Biochemist: The target is a response regulator from Chitinophagaceae: MAKILILDDDLDLLSIVKSLLKKKGFDVWTFANWQKAWESIKNNKPNLVLLDVFLKGGDGIDVCRKIRSTASTRRMPIIMFSSYPNFAEVAIHEFGADEFIAKPFELNEMVNKIRNVLSVKSLVN

The starting antibody Fv, numbered sequentially along each chain, is: VH: QVQLQESGPGLVKPSETLSLTCTVSGGSTGVLYYTWIRQPPGKGLEWIGYILKSGYTNYNPSLKSRVTISVDTSKSQFSLKLSSVTAADTAVYYCATEVYSKGSFVIFIDVWGHGTTVTVSS VL: DIQMTQSPSSVSASVGDRVTITCRASQGIGYGLAWYQQKPGKAPKLLIYAASKLQSGVPSRFSGSGSGTDFTLTISSLQPEDFATYYCQQGYSTPYTFGQGTKVEIK

Folding the sequences together gives this model.
Amino acid sequence: MAKILILDDDLDLLSIVKSLLKKKGFDVWTFANWQKAWESIKNNKPNLVLLDVFLKGGDGIDVCRKIRSTASTRRMPIIMFSSYPNFAEVAIHEFGADEFIAKPFELNEMVNKIRNVLSVKSLVN
Amino acid sequence: QVQLQESGPGLVKPSETLSLTCTVSGGSTGVLYYTWIRQPPGKGLEWIGYILKSGYTNYNPSLKSRVTISVDTSKSQFSLKLSSVTAADTAVYYCATEVYSKGSFVIFIDVWGHGTTVTVSS
Amino acid sequence: DIQMTQSPSSVSASVGDRVTITCRASQGIGYGLAWYQQKPGKAPKLLIYAASKLQSGVPSRFSGSGSGTDFTLTISSLQPEDFATYYCQQGYSTPYTFGQGTKVEIK
Repeated sequence: MAKILILDDDLDLLSIVKSLLKKKGFDVWTFANWQKAWESIKNNKPNLVLLDVFLKGGDGIDVCRKIRSTASTRRMPIIMFSSYPNFAEVAIHEFGADEFIAKPFELNEMVNKIRNVLSVKSLVN
Repeated sequence: QVQLQESGPGLVKPSETLSLTCTVSGGSTGVLYYTWIRQPPGKGLEWIGYILKSGYTNYNPSLKSRVTISVDTSKSQFSLKLSSVTAADTAVYYCATEVYSKGSFVIFIDVWGHGTTVTVSS
Repeated sequence: DIQMTQSPSSVSASVGDRVTITCRASQGIGYGLAWYQQKPGKAPKLLIYAASKLQSGVPSRFSGSGSGTDFTLTISSLQPEDFATYYCQQGYSTPYTFGQGTKVEIK
């Protein structure tokens, strides 16, 4: 059962996405605080991180960079998501996210991208 | 403070290639997009496209077949080539960047060059 | 492509007047809108980003509002230095597009 960590300060979004991903067979960990999320990423090593780009108290880009610059987490699959779809190219090509999801999104889109990223990263590793 | 300066020929013959360079100074920390925008005489602004530091490009579909944007990070420069120009390509050309600051909630064009006029004429 | 339609195309006003410029997007863009001021012979200058946030160094008489498709730039008390053309721009989806501009003339 793949473990998905979600970092977003929108509590309603976290609740909805958690419920839906659990129905699709994922184990889901939700965080609204980037420092607590980072400690969990380091210590518990989820299979994939869903990361909101623009967070209160921190920048999702900085979290993405921190994951990529830390040896134990540098290969962690990361999907970023944002209300600004024009950010997709920067997230992937400059900051090393594996995929991007624009808000609002369809739930099947999210699930398909999660499964695709997990499949691709498994073959490369 | 990022500063931008356009350079290149002000006059280009029809059917030839317009070629401009933008020199970036004052550092590039937080800059995300290296962008070209143009403004025909007496008209509004048209986004041409951008290049990222990685070399990834995105072009206005209306110009895509004729546009190449390049970046040379070792020279702190990025460039525009627009092929097969006509009188409709006469405009002031601006280079621009987006600045991403920690804590910003939006990506926006923060820094503009001074603009350079390019005239397409026989 | 997302069309941005500004109104009015021009306005003539006196020093001290309240000036309102509107911008409509052809589809929803959330808060992904910026306002620029352009004086003759000069590059545009960013005034407002994210629909309502004032750029550093811009006087507080400028304000922006709106979300989705309908946006407004307001100058609460027009000053002589506010003679310029104003453009809205959506940064939500490529190609990025600008409104056609609103020329503000001081009576």

Structural biologist: Every structure and binding outcome here comes from prediction, not measurement.

Biochemist: The first round is heavy-chain Tyr56→Thr/Glu98→Asp/Val106→Ser. Tyr56 rests against target Glu89 and His93; the others make no steady contact. Would this variant be preferred over the starting template?

Structural biologist: No, the template is predicted to bind far better. The variant cannot be placed reliably. Losing the ring may matter, but the swaps are not separated.

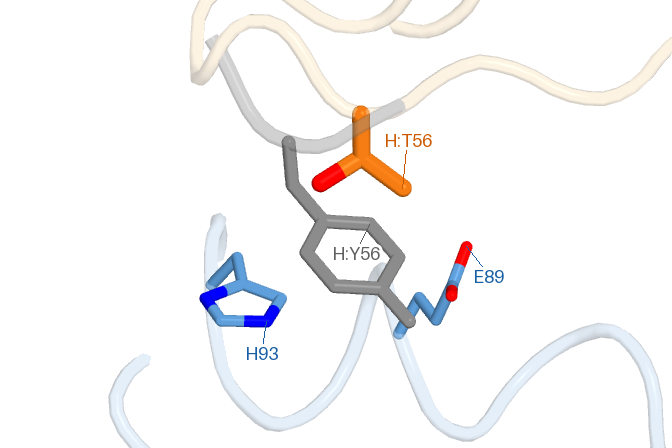
Heavy-chain Tyr56→Thr, with the old side chain gray, the new one orange, and target Glu89 and His93 blue. Throughout, dashed lines are the polar contacts of just the one model drawn; the discussion ignores those that don't recur across predictions.

Biochemist: Heavy-chain Tyr33 touches target Val90 and hydrogen-bonds to Asn86's backbone, heavy-chain Ile107 meets target Phe87, and light-chain Gly32 grazes target Tyr84. What would you anticipate from heavy-chain Tyr33→Arg/Ile107→Val with light-chain Gly32→Ala?

Structural biologist: A predicted decline. No dependable pose emerges, though both heavy-chain swaps could erode hydrophobic packing.

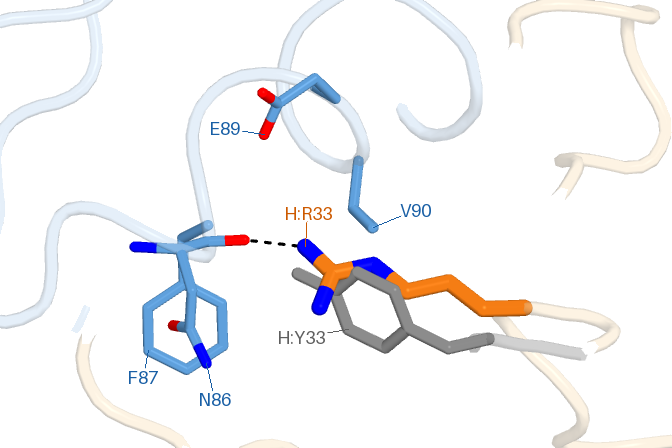
Heavy-chain Tyr33→Arg with target Asn86, Phe87, Glu89 and Val90.

Biochemist: Light-chain Tyr31 only brushes target Tyr84. What would you expect Tyr31→Ile to do to binding?

Structural biologist: Probably strengthen it, so this becomes the template. Ile31's backbone hydrogen-bonds to target Tyr84, and heavy-chain Phe105 gains contact with target Asp59. The smaller side chain may let the loop settle closer.

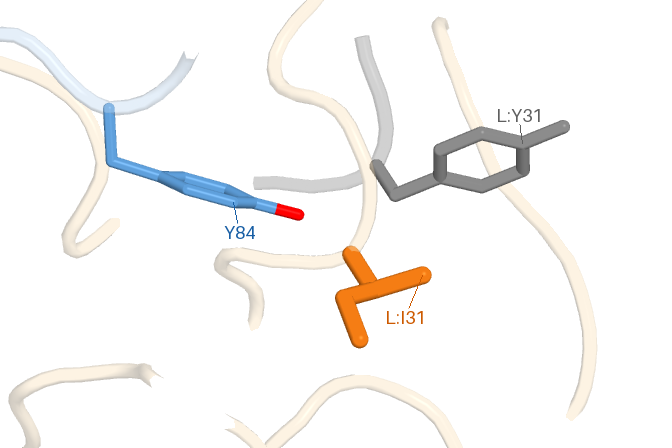
Light-chain Tyr31→Ile with target Tyr84.

Biochemist: With that backbone bond to target Tyr84 in place, which direction does binding move with light-chain Ile31→Glu?

Structural biologist: Sharply downward, in the prediction. Glu31 holds no steady contact, heavy-chain Leu32 loses target Val90, and heavy-chain Tyr100 loses target Asp59. A carboxylate may prefer water to this aromatic neighbor, unsettling the wider fit.

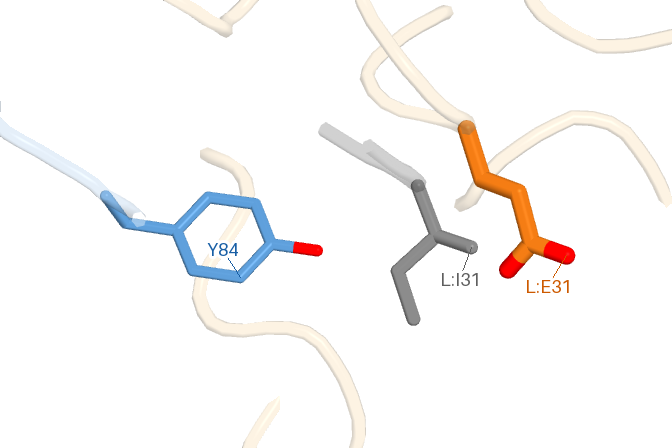
Light-chain Ile31→Glu with target Tyr84.

Biochemist: Heavy-chain Leu32 nestles against target Val90 and Phe95, heavy-chain Asn58 skims target Glu89, and light-chain Tyr96 touches and hydrogen-bonds to target Asn86. Would heavy-chain Leu32→Gln/Asn58→Ser with light-chain Tyr96→Gln be preferred?

Structural biologist: No, modelled binding is much weaker, with no trustworthy pose. Polar glutamine plausibly suits the target's greasy Val90 and Phe95 poorly, though any of the swaps could contribute.

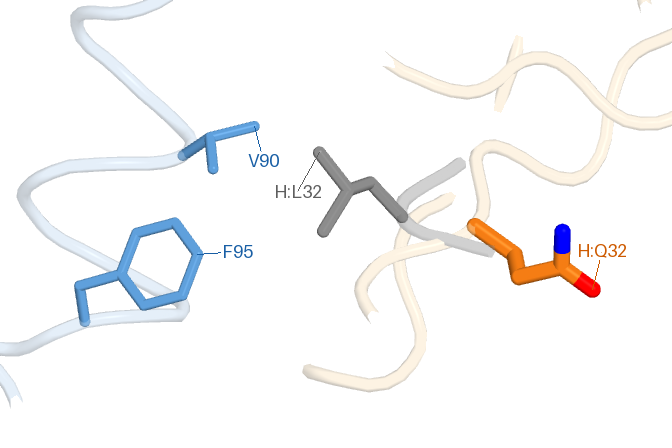
Heavy-chain Leu32→Gln with target Val90 and Phe95.

Biochemist: Heavy-chain Ser54 hydrogen-bonds to target Glu94, heavy-chain Lys102 forms a salt bridge with target Asp62 near Arg65, and light-chain Ser93 grazes target Pro85 and Asn86. What do you anticipate from heavy-chain Ser54→Leu/Lys102→Asn with light-chain Ser93→Ile?

Structural biologist: A large computed decline. The new contacts are uncertain, but removing a hydroxyl and a positive charge probably deprives two target carboxylates of partners.

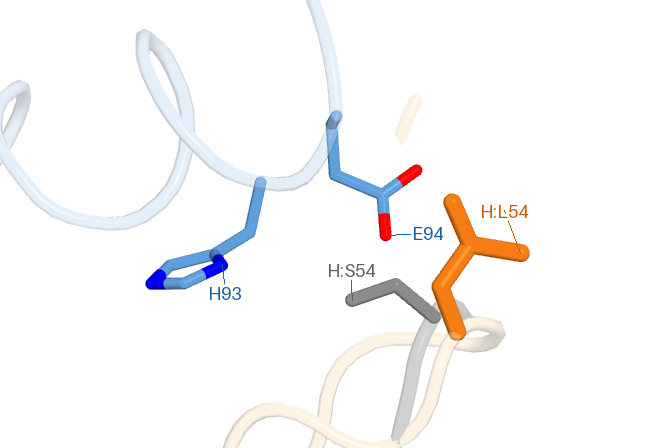
Heavy-chain Ser54→Leu, overlaid on the template's pose, with target His93 and Glu94.

Biochemist: Heavy-chain Lys102 pairs with target Asp62, heavy-chain Phe105 lies against target Phe54 and Asp59, and light-chain Gly30 brushes target Tyr84. What should heavy-chain Lys102→Arg/Phe105→Gly with light-chain Gly30→Ile do to binding?

Structural biologist: The prediction is that they strengthen it, and all three join the template. Arg102 bridges both target Asp59 and Asp62, though still near positive Arg65. Gly105 only skims target Phe54, Tyr84 and Phe87, while Ile30 presses against target Ser83 and Tyr84. Arginine's broad charged group and the added packing may outweigh the lost ring.

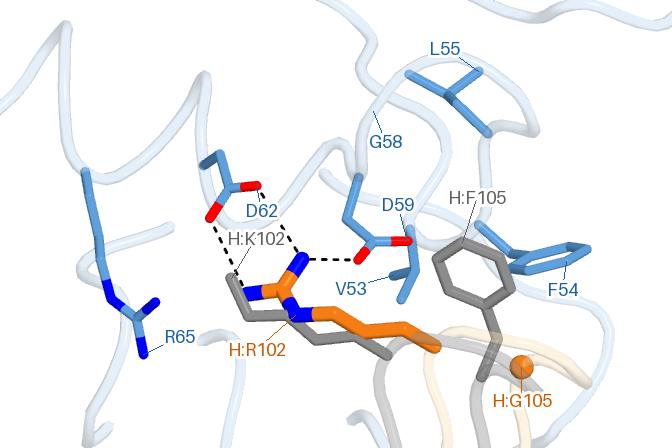
Heavy-chain Lys102→Arg/Phe105→Gly with target Phe54, Asp59, Asp62 and Arg65.

Biochemist: Light-chain Ile30 now covers target Ser83 and Tyr84, while light-chain Ile31 and Ser93 just reach target Tyr84 and Pro85, respectively. Which way does binding move with Ile30→Phe/Ile31→Val/Ser93→Leu?

Structural biologist: Steeply downward, as modelled. Phe30 and Val31 keep the same partners, Leu93 packs against target Pro85, and heavy-chain Tyr100 loses its packing with target Asp59. These modest changes don't explain so large a drop.

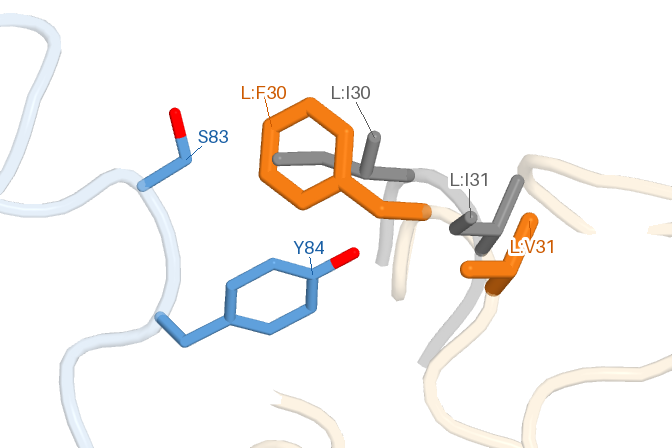
Light-chain Ile30→Phe/Ile31→Val with target Ser83 and Tyr84.

Biochemist: Would heavy-chain Leu32→Tyr alone, where leucine meets target Val90 and Phe95, be preferred over the template?

Structural biologist: No, the template is expected to bind far better. Tyr32 keeps target Phe95 and hydrogen-bonds to Arg65, but loses Val90. Heavy-chain Tyr33 and Tyr50 lose hydrogen bonds to target Asn86 and Glu89, and heavy-chain Ile107 leaves target Phe87. The bulkier ring seems to displace its neighbors.

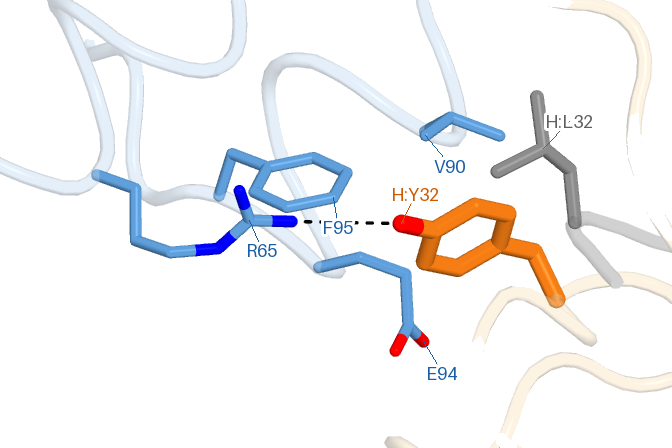
Heavy-chain Leu32→Tyr with target Arg65, Val90, Glu94 and Phe95.

Biochemist: Heavy-chain Tyr100 lies across target Asp59, Ile61 and Phe87, hydrogen-bonding to the aspartate. What would you anticipate from Tyr100→Ser?

Structural biologist: A steep predicted decline. Serine makes no lasting contact, heavy-chain Leu32 loses target Val90 and Phe95, and heavy-chain Tyr50 loses its bond to target Glu89. The ring apparently braces the surrounding interface, and serine is too short to substitute.

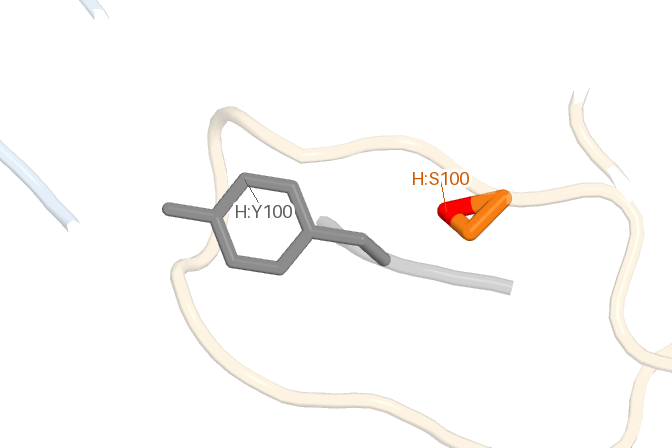
Heavy-chain Tyr100→Ser, with the old binder overlaid on the new pose and no target residue near enough to draw.

Biochemist: Heavy-chain Leu32 and Tyr100 keep their contacts in the template, and heavy-chain Gly105 skims target Phe54, Tyr84 and Phe87. What would you expect Leu32→Tyr/Tyr100→Ala/Gly105→Phe to do to binding?

Structural biologist: Probably weaken it greatly. No reliable pose is predicted, but this repeats the unfavorable Tyr32 and again removes the ring at 100. Restoring Phe105 evidently cannot compensate.

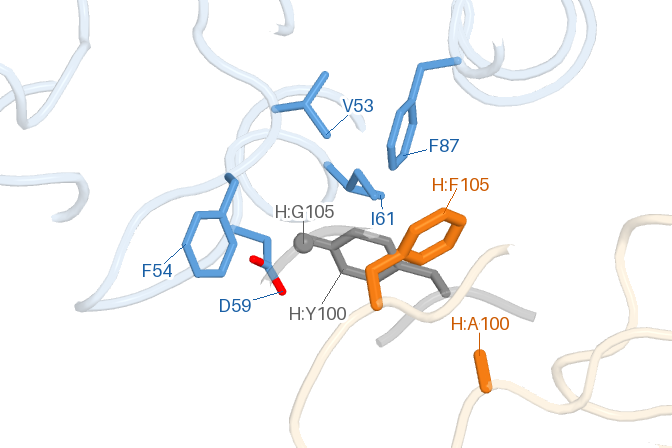
Heavy-chain Tyr100→Ala/Gly105→Phe, overlaid on the template's pose, with target Phe54, Asp59, Ile61 and Phe87.

Biochemist: Take heavy-chain Leu32→Arg/Tyr50→Arg/Lys53→Asp. Leu32 touches target Val90 and Phe95, Tyr50 hydrogen-bonds to target Glu89, and Lys53's backbone bonds to target Glu94. Which direction does binding move?

Structural biologist: Downward, by prediction. Arg32 has no steady partner. Arg50 bonds to target Asn86's backbone, while heavy-chain Tyr33 loses that bond and gains contact with target Glu94. Asp53 keeps the backbone bond but puts negative charge beside that glutamate. Repulsion and lost hydrophobic packing may both contribute.

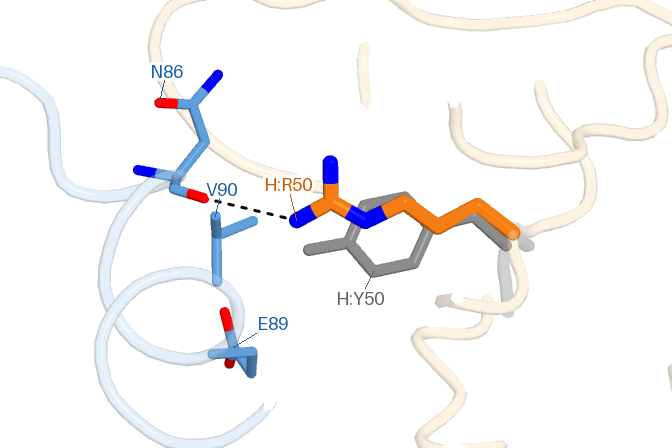
Heavy-chain Tyr50→Arg with target Asn86, Glu89 and Val90.

Biochemist: Heavy-chain Tyr33 bonds to the target backbone at Asn86 and Val90, heavy-chain Arg102 bridges target Asp59 and Asp62, and light-chain Gly91's backbone bonds to target Asn86. Would heavy-chain Tyr33→Phe/Arg102→Tyr with light-chain Gly91→Arg be preferred?

Structural biologist: No, computed binding strongly favors the template. The variant's placement is unresolved. Losing the hydroxyl and salt bridges could be costly, as could crowding from Arg91.

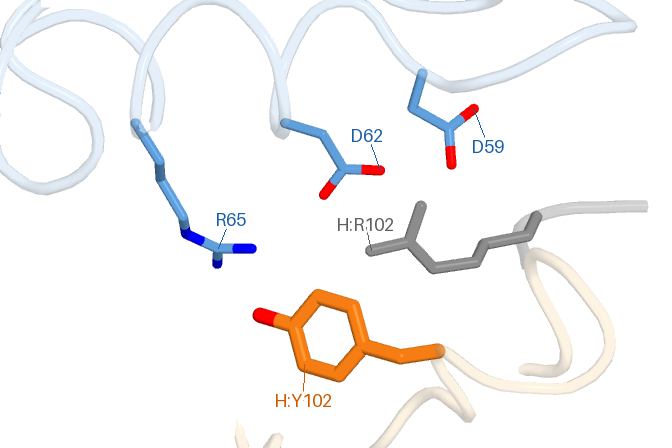
Heavy-chain Arg102→Tyr, overlaid on the template's pose, with target Asp59, Asp62 and Arg65.

Biochemist: Consider heavy-chain Tyr50→Glu/Tyr56→Asn/Tyr100→His. Tyr50 bonds to target Glu89, Tyr56 covers target Glu89 and His93, and Tyr100 spans target Asp59, Ile61 and Phe87. What do you anticipate?

Structural biologist: A large decline in predicted binding, with no convincing pose. Three contacting tyrosines go at once, and Glu50 might repel target Glu89.

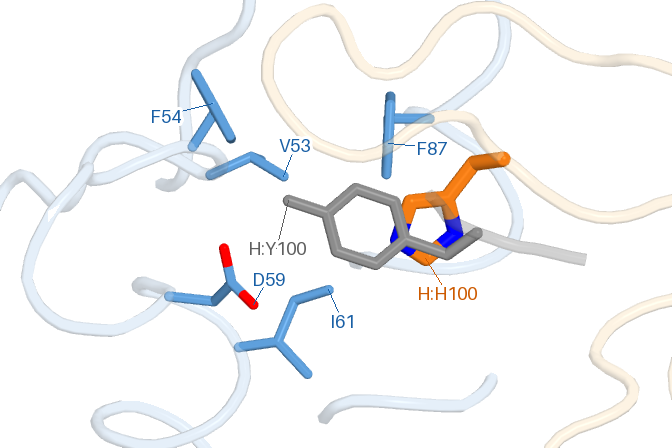
Heavy-chain Tyr100→His, overlaid on the template's pose, with target Asp59, Ile61 and Phe87.

Biochemist: Heavy-chain Tyr56 covers target Glu89 and His93, heavy-chain Gly103 grazes target Phe54, and light-chain Gly91's backbone bonds to target Asn86. What should heavy-chain Tyr56→Phe/Gly103→Thr with light-chain Gly91→Asp do to binding?

Structural biologist: They are expected to strengthen it, and all three are kept. Each position retains its contacts, and light-chain Ser93 now settles against target Pro85. The ring at 56 seems sufficient without its hydroxyl, but the contacts don't reveal which swap helps.

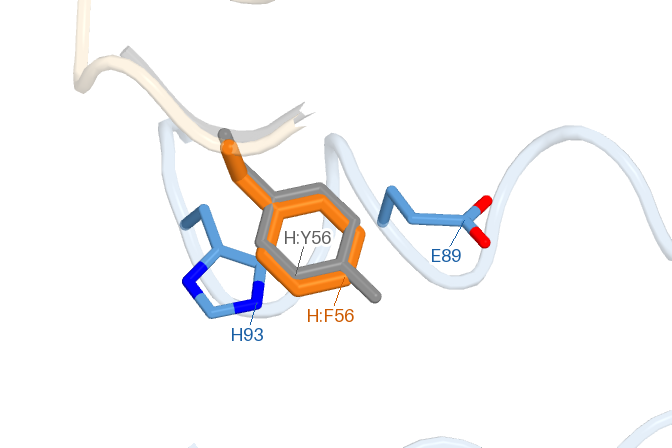
Heavy-chain Tyr56→Phe with target Glu89 and His93.

Biochemist: Which design is best overall?

Structural biologist: The one carrying heavy-chain Tyr56→Phe/Lys102→Arg/Gly103→Thr/Phe105→Gly and light-chain Gly30→Ile/Tyr31→Ile/Gly91→Asp. Its interface is confidently modelled, and it is predicted to bind far better than the start: VH: QVQLQESGPGLVKPSETLSLTCTVSGGSTGVLYYTWIRQPPGKGLEWIGYILKSGFTNYNPSLKSRVTISVDTSKSQFSLKLSSVTAADTAVYYCATEVYSRTSGVIFIDVWGHGTTVTVSS VL: DIQMTQSPSSVSASVGDRVTITCRASQGIIIGLAWYQQKPGKAPKLLIYAASKLQSGVPSRFSGSGSGTDFTLTISSLQPEDFATYYCQQDYSTPYTFGQGTKVEIK

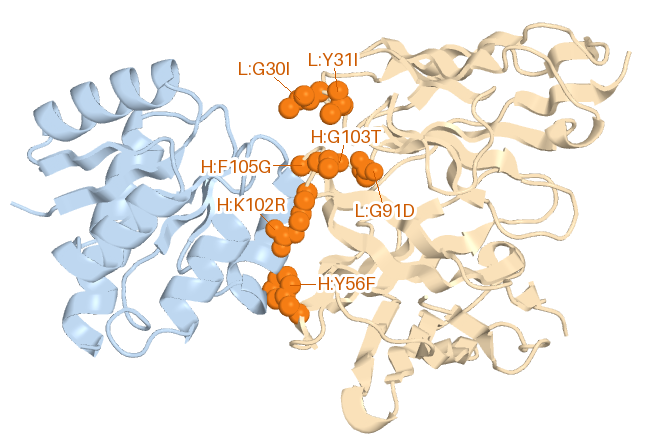
The final complex, with the target pale blue, the binder pale orange and side chains that differ from the start as orange spheres.

Biochemist: What does this target want from a binder?

Structural biologist: Judging by single swaps, the predictions favor leucine at heavy-chain 32 against target Val90 and Phe95, tyrosine at heavy-chain 100 across target Asp59, Ile61 and Phe87, and isoleucine at light-chain 31 near target Tyr84.

Grouped swaps more tentatively support heavy-chain Arg102 for target Asp59 and Asp62, an aromatic ring at heavy-chain 56 over target Glu89 and His93, and light-chain Ile30 against target Ser83 and Tyr84. The favored designs also keep the hydroxyls of heavy-chain Tyr33, Tyr50 and Ser54 and light-chain Tyr96, which hydrogen-bond along the target from Asn86 to Glu94.

The predictions disfavor bulkier or polar replacements at heavy-chain 32, small residues at heavy-chain 100, glutamate at light-chain 31 and, less certainly, negative charge beside target Glu89 or Glu94.